Student: The target is the small ribosomal subunit protein bS6 from unclassified Caldilineaceae: MGRVQTRGRSGGLMSADTRTYELVYVLPPELRDLELENAHQEVLQVIDRNDGKIVFENSWGIRKLAYPIDKKTEGHYTMLHIDLDPSKVVDVERLLNLSENVMRYLIIRDPVA

The starting binder is an antibody Fv: VH: EVQLVESGGGLIQPGGSLRLSCAASGLTFKDYLMSWVRQAPGKGLEWVSVIGRRGGVEYADSVKGRFTISRDNSKNTLYLQMNSLRAEDTAVYYCARLKPSEGSWGQGTLVTVSS VL: DIQMTQSPSSLSASVGDRVTITCQASQDIYNNLNWYQQKPGKAPKLLIYDASTLRTGVPSRFSGSGSGTDFTFTISSLQPEDIATYYCQQDSDFPYTFGQGTRLEIK

The two are predicted to dock like this:
Amino acid sequence: MGRVQTRGRSGGLMSADTRTYELVYVLPPELRDLELENAHQEVLQVIDRNDGKIVFENSWGIRKLAYPIDKKTEGHYTMLHIDLDPSKVVDVERLLNLSENVMRYLIIRDPVA
Amino acid sequence: EVQLVESGGGLIQPGGSLRLSCAASGLTFKDYLMSWVRQAPGKGLEWVSVIGRRGGVEYADSVKGRFTISRDNSKNTLYLQMNSLRAEDTAVYYCARLKPSEGSWGQGTLVTVSS
Amino acid sequence: DIQMTQSPSSLSASVGDRVTITCQASQDIYNNLNWYQQKPGKAPKLLIYDASTLRTGVPSRFSGSGSGTDFTFTISSLQPEDIATYYCQQDSDFPYTFGQGTRLEIK
């Protein structure tokens, strides 16, 4: 399975009218195998529907939460670098807030990139 | 076990307003996405609205601007304020958590909009 | 909005028959397709989620398949208690939408 899918671009160039963002999200710790992969793919689908491009993906594995969510003290952390039209960030956030499997997320503009 | 109990249905004239409540028990209500789904008599299911843990909302186009979903986490209660009611809003209204593996539905409350 | 079209709208079959219901989405919904069973006077009951995953406690005669836009729900050997209306539902994007339903009767 490919870690990154790109849309409508060739030659390795980034999409026009986009900026790079760091998205960190947390999935429930009890998800395993196919369920975990499906929950991960749901997040990628939110980005895809908003014409975002995954530039880099890193799984940080199970990590402790600063405070419990739904009685859970840990979760599966994933960090993405994404290219996304700034006008779509609000839409991505709205959809992540309404995703049942996303316990927590943070999107920040990547000033280092 | 999770229980969801709707109330507030009844007979109302077109143009009227009605507020539905859904009392939740057996769950950590504040952490869940909650939805309203309705079913007109003899017809299929129609999703109406969702409210997220932090208050984000979405609505079906058919009710947008007339219905308002809300929640009171201190009372474990979900609400649907329905204004400017029309005959086509006649339905059984279900309170539901639509999480596929863990979801649950109430038994519904009937709203009839008729002159 | 994503439109969901079920076929057939009604179906009559005998106990022991294989029953197949199809659902077509108006755009790619990946595997974000659920199947519900609803008996008269009752709330819907989820049978299958993520297109093919059987919910815990649901009999193995029920199955689902498909991805993208075309999905299939199958009862391998129809039982008398399977009389119900069946709905597909997408949860890929808001607003969530249901198919129009398939009413299943026993001959």

Where do they meet?

Tutor: Nothing here has been made or tested, so every structure and binding effect is a prediction. Numbering is sequential along each chain; binder residues carry VH or VL, and unlabelled ones are the target's. VH covers the end of a helix and the following loop, from Arg94 to Val102, while VL reaches Gln45, Asp48 and Arg49 on another helix. Each step mutates the template, the best design so far.

Student: VH Arg53, in CDR-H2, hydrogen-bonds to the backbone of Ser99 and Val102. Does VH R53N favour or disfavour binding?

Tutor: It is predicted to favour binding, and becomes the template. VH Asn53 bonds to the Glu100 backbone instead, as does VH Leu33, while VH Arg54 gains bonds to the Leu96 and Asn97 backbone. VH Asp31 stops resting against Asp70. The shorter side chain may let its neighbours settle against the target's loop.

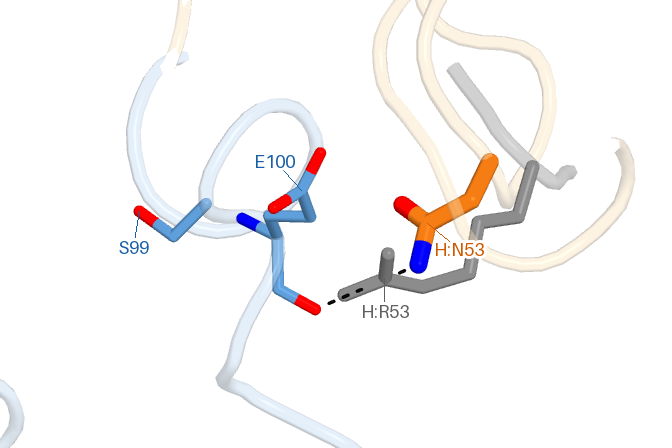
VH R53N near Ser99 and Glu100, with the old side chain gray and overlaid on the new pose, the new one orange and target residues blue. These views use one predicted model apiece and draw its polar contacts as dashes; the discussion ignores those that don't recur across predictions.

Student: VH Tyr32, in CDR-H1, lies against Glu100. VH Arg54 touches Asn97 and bonds to the backbone of Leu96, Asn97, Ser99 and Val102. Does VH Y32V/R54K weaken the interaction?

Tutor: No, the modelled interaction tightens, and both mutations enter the template. VH Val32 still touches Glu100, and VH Lys54 keeps the arginine's contacts except the Leu96 bond. Lysine's compact charged tip may suit the carbonyls at this helix end, but neither mutation can be credited alone.

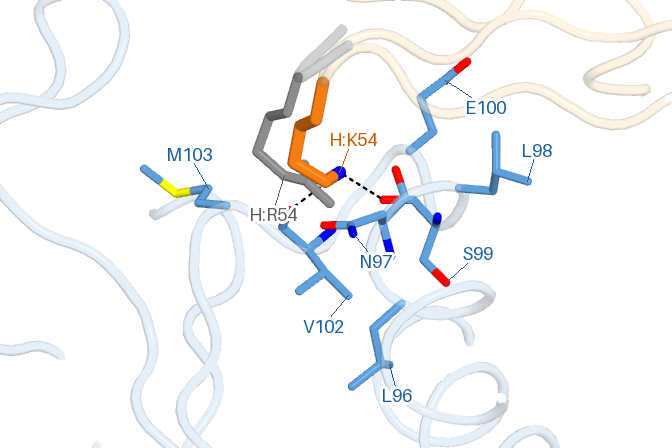
VH R54K beside the target stretch from Leu96 to Met103.

Student: VH Leu33 sits against Leu98 and Glu100, with a backbone bond to the latter. VL Asp93, in CDR-L3, touches Arg49 and forms a salt bridge with it. Is VH L33Y/VL D93E likely to be harmful?

Tutor: Yes, likely very harmful, so the template stays. No reliable pose emerges, leaving no contacts to interpret. Glutamate preserves the charge, which makes the bulky tyrosine my suspect, though this step cannot separate them.

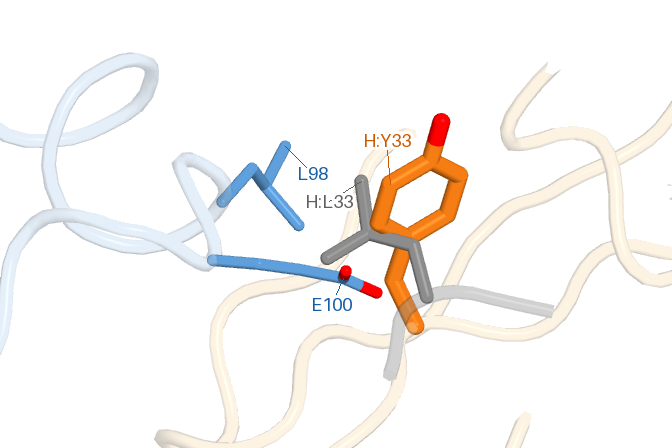
VH L33Y with Leu98 and Glu100.

Student: Does VH L33F alone, replacing that same leucine against Leu98 and Glu100, affect binding?

Tutor: It seems to: predicted binding weakens sharply, and we keep leucine. VH Phe33 retains those contacts and adds Ser99, but VH Val32 leaves Glu100, VH Asn53 loses its Glu100 bond and VH Lys54 its Asn97 bond. An aromatic ring probably takes too much room, which would also fit the tyrosine result.

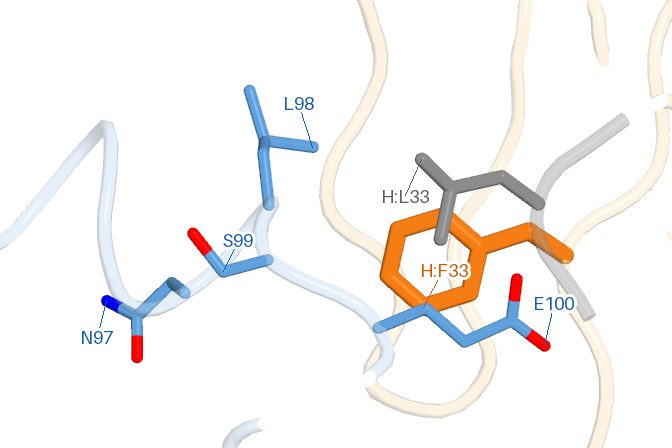
VH L33F with Asn97, Leu98, Ser99 and Glu100.

Student: VH Lys54 bonds to the backbone of Asn97, Ser99 and Val102, while VH Glu58 pairs with Arg94 and touches Leu98. Does VH K54D/E58Q give the target a stronger partner?

Tutor: No, a far weaker one is predicted, with no dependable pose, and it is dropped. Aspartate cannot donate hydrogen bonds to carbonyls, and glutamine cannot form a salt bridge. Either loss, or both, could be responsible.

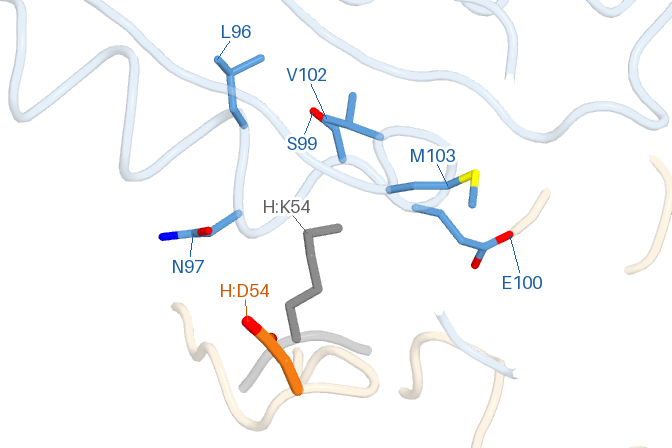
VH K54D overlaid on the template's pose, near Asn97, Ser99 and Val102.

Student: VH Val57 only grazes Leu98, and VL Asp50, in CDR-L2, has no lasting target contact. Does VH V57A/VL D50Y help or hinder binding?

Tutor: Neither, by prediction, so the template is unchanged. VH Ala57 still grazes Leu98. VL Tyr50 meets Asn38 and hydrogen-bonds to Glu42, and VH Lys99 engages Glu100 and Asn101, but VH Asn53 loses its Glu100 bond. The gains and the loss may cancel.

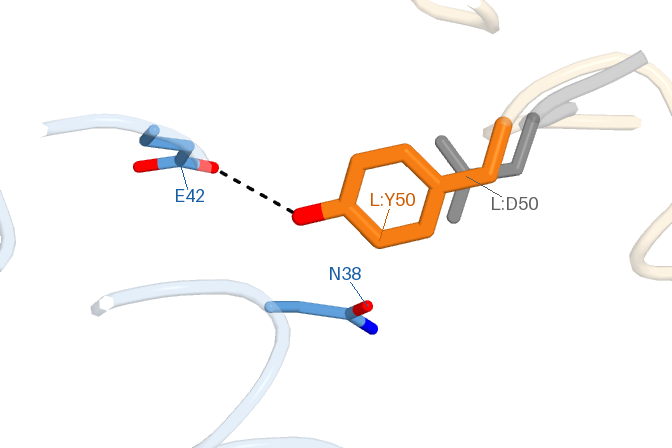
VL D50Y with Asn38 and Glu42.

Student: VL Tyr30, in CDR-L1, rests on Gln45 and hydrogen-bonds to Asp48. Does VL Y30F weaken the interaction?

Tutor: Yes, it weakens the modelled interaction, so tyrosine stays. VL Phe30 touches both residues but lacks the hydroxyl to bond with Asp48, and VH Val32 slips off Glu100. The ring alone appears insufficient.

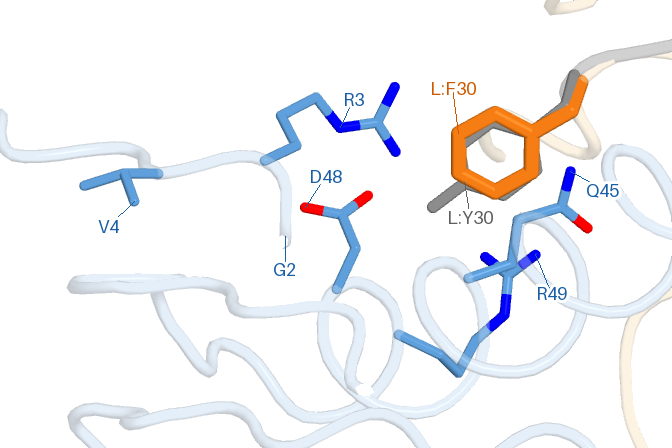
VL Y30F near Gln45, Asp48 and Arg49.

Student: VH Lys99, in CDR-H3, just brushes Glu100 and Asn101. Is changing it together with that tyrosine on Gln45 and Asp48, as VH K99R/VL Y30N, likely to be harmful?

Tutor: Yes, likely harmful, and neither is kept. VH Arg99 forms salt bridges with Glu42 and Glu100, but VL Asn30 finds no stable contact. VH Val32 loses Glu100, VH Lys54 its Asn97 bond, and VL Asp93 its packing against Arg49. Losing the tyrosine plausibly outweighs the new bridges, although the arginine's own effect is unknown.

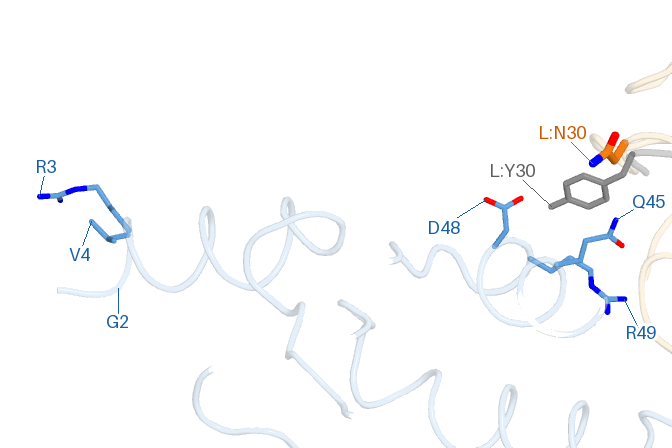
VL Y30N near Gln45, Asp48 and Arg49.

Student: VH Val32 lies against Glu100. Does VH V32I affect binding?

Tutor: It doesn't appear to in the predictions, so valine remains. VH Ile32 makes the same contact, and its extra carbon apparently finds nothing useful to do.

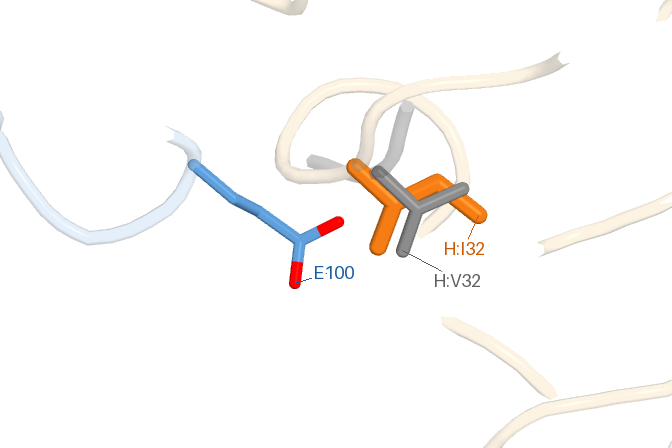
VH V32I beside Glu100.

Student: VH Gly52, in CDR-H2, hardly touches Leu98. Does VH G52V make a stronger partner?

Tutor: No, a much weaker one is expected, and glycine stays. The variant has no convincing pose. So faint a contact doesn't explain this; perhaps a side chain has no room here, or the loop needs glycine's backbone freedom.

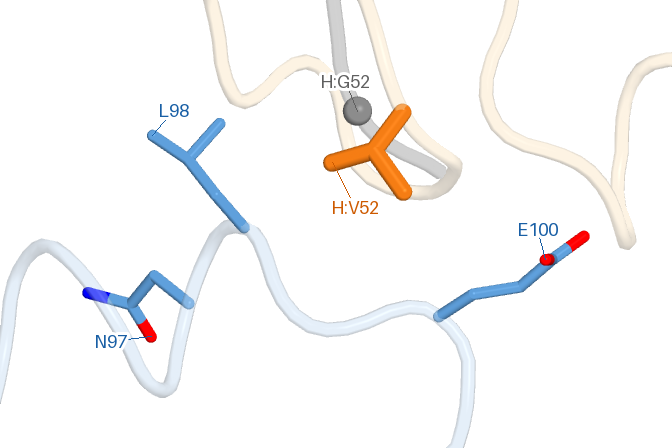
VH G52V near Asn97, Leu98 and Glu100.

Student: VH Val32 touches Glu100, and VL Asn32, in CDR-L1, hydrogen-bonds to Gln45. Does VH V32I/VL N32Y favour or disfavour binding?

Tutor: It is computed to disfavour binding and is set aside. VH Ile32 only skims Glu100, VL Tyr32 only skims Gln45, and VH Lys54 loses its Asn97 bond. Since VH V32I alone is neutral, the likely cause is trading a small hydrogen-bonding amide for a large ring.

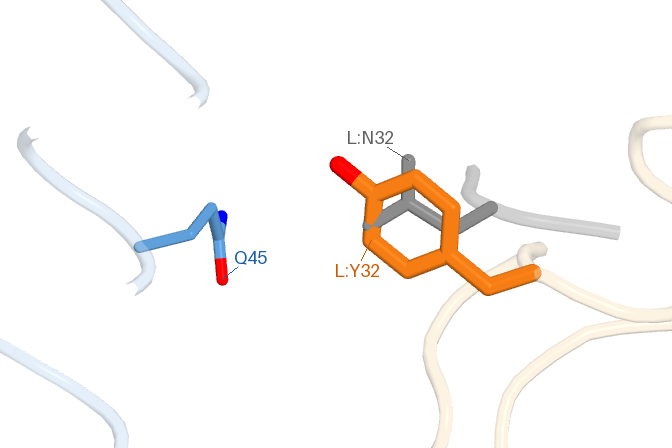
VL N32Y beside Gln45.

Student: Does VL Y30T, replacing the tyrosine that contacts Gln45 and Asp48, weaken the interaction?

Tutor: Yes, the predicted interaction is weaker, and the template stands. VL Thr30 holds no steady contact, VL Asn32 loses its Gln45 bond, VH Val32 leaves Glu100, and VH Lys54 loses its Asn97 bond. Threonine has a hydroxyl but presumably lacks the reach to deliver it to Asp48.

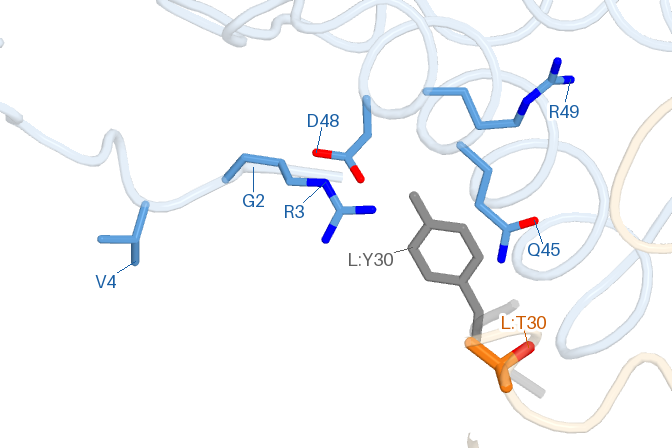
VL Y30T near Gln45, Asp48 and Arg49.

Student: VH Arg97, in CDR-H3, forms a salt bridge with Glu100. Is VH R97K likely to be harmful?

Tutor: No, likely neutral, so arginine is retained. VH Lys97 preserves the bridge, although the one between VH Lys30 and Asp70 disappears. Either positive side chain seems to serve.

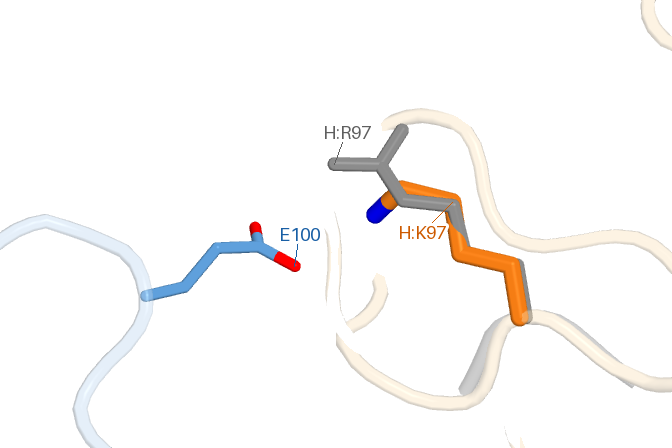
VH R97K with Glu100.

Student: VH Val57 has only that glancing contact with Leu98. Does VH V57T affect binding?

Tutor: Not noticeably in the model, and it isn't adopted. VH Thr57 is just as marginal. As with alanine, the position probably lies too far out for its chemistry to matter much.

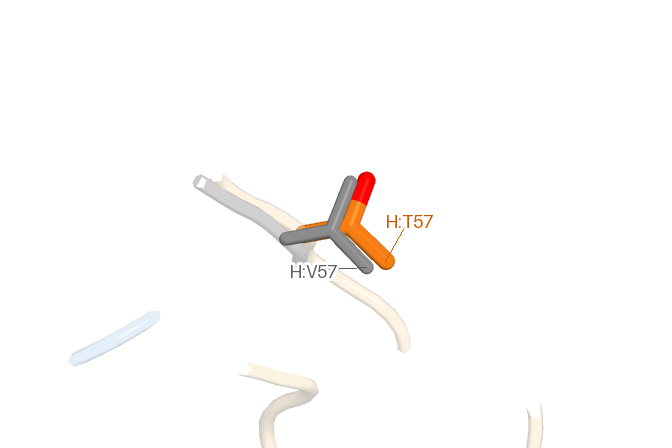
VH V57T, with no target residue close enough to be drawn.

Student: VL Phe94, in CDR-L3, packs against Leu98. Does VL F94Y offer a stronger partner?

Tutor: No, an equivalent one is predicted, so phenylalanine stays. VL Tyr94 covers Leu98 too. The ring probably does the work, with the hydroxyl merely tolerated.

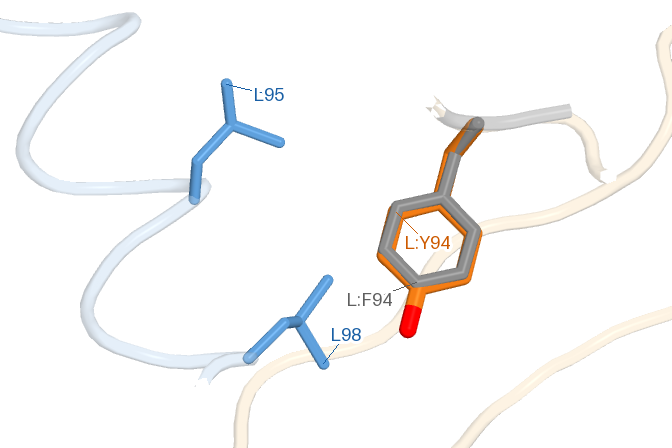
VL F94Y with Leu95 and Leu98.

Student: What about VH G52D, at the glycine that scarcely reaches Leu98? Does it favour binding?

Tutor: It strongly disfavours predicted binding, gives no trustworthy pose and is discarded. A charged side chain fares as poorly as hydrophobic valine, suggesting a limit of space or backbone shape rather than polarity.

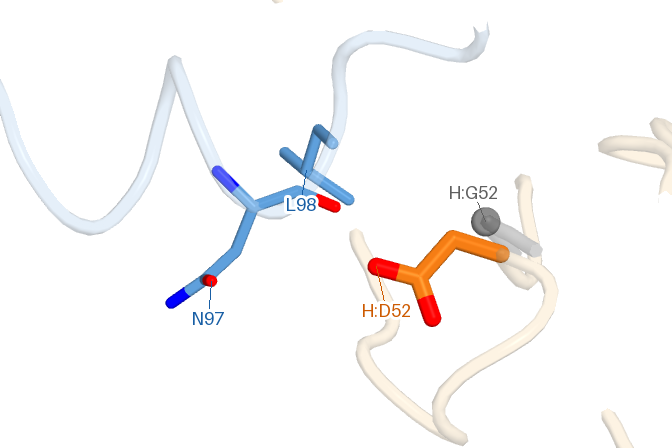
VH G52D near Asn97 and Leu98.

Student: VH Lys99 brushes Glu100 and Asn101, and VL Tyr30 holds Gln45 and Asp48. Does VH K99L/VL Y30S weaken the interaction?

Tutor: Yes, greatly, according to the prediction, so neither carries forward. VH Leu99 hardly meets Glu100, VL Ser30 only grazes Gln45 and Arg49, and VH Lys54 loses its Asn97 bond. Losing the tyrosine probably hurts again, and removing a positive charge near Glu100 may add to it, but the two aren't separated.

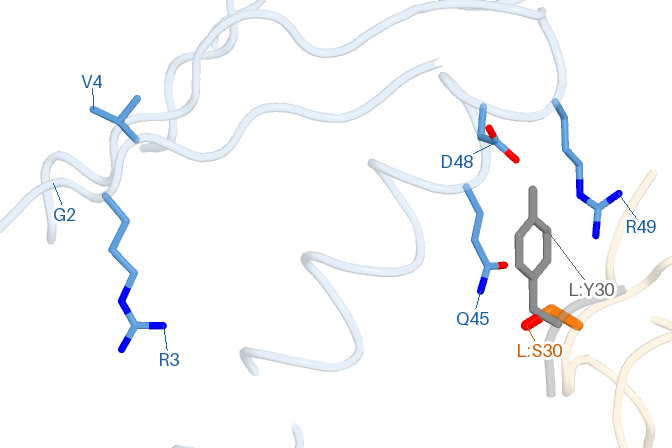
VL Y30S near Gln45, Asp48 and Arg49.

Student: Which design is best overall?

Tutor: The one carrying VH Y32V/R53N/R54K, with VL unchanged: VH: EVQLVESGGGLIQPGGSLRLSCAASGLTFKDVLMSWVRQAPGKGLEWVSVIGNKGGVEYADSVKGRFTISRDNSKNTLYLQMNSLRAEDTAVYYCARLKPSEGSWGQGTLVTVSS VL: DIQMTQSPSSLSASVGDRVTITCQASQDIYNNLNWYQQKPGKAPKLLIYDASTLRTGVPSRFSGSGSGTDFTFTISSLQPEDIATYYCQQDSDFPYTFGQGTRLEIK

It is predicted to bind far better than the start, with moderate confidence in the modelled interface.

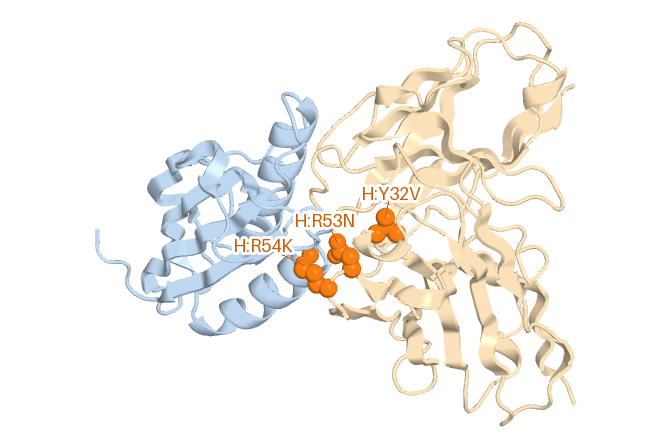
The whole final complex, with the target pale blue, the binder pale orange and side chains that differ from the start as orange spheres.

Student: So what does this target want from a binder?

Tutor: The predictions favour hydrogen-bond donors facing the backbone from Asn97 to Val102: a short amide at VH 53 and lysine at VH 54, the latter introduced together with valine at VH 32. Around Leu98 they favour leucine at VH 33 and glycine at VH 52, with valine at VH 50 and either phenylalanine or tyrosine at VL 94 completing the hydrophobic cover. On the other helix they favour tyrosine at VL 30, offering both a ring to Gln45 and a hydroxyl to Asp48, and asparagine at VL 32.

The best design also matches charges: VH Arg97 with Glu100, where lysine does as well, VH Glu58 with Arg94, and VL Asp93 with Arg49. The last two were never changed alone, so their importance is less certain. VH 57 appears tolerant.

The predictions argue against aromatic rings at VH 33 or VL 32, side chains at VH 52, replacing VL Tyr30, and giving up the VH Lys54 and VH Glu58 interactions together. Added contacts bring no predicted gain in the variants that also disturb the hydrogen bonds to the target's backbone.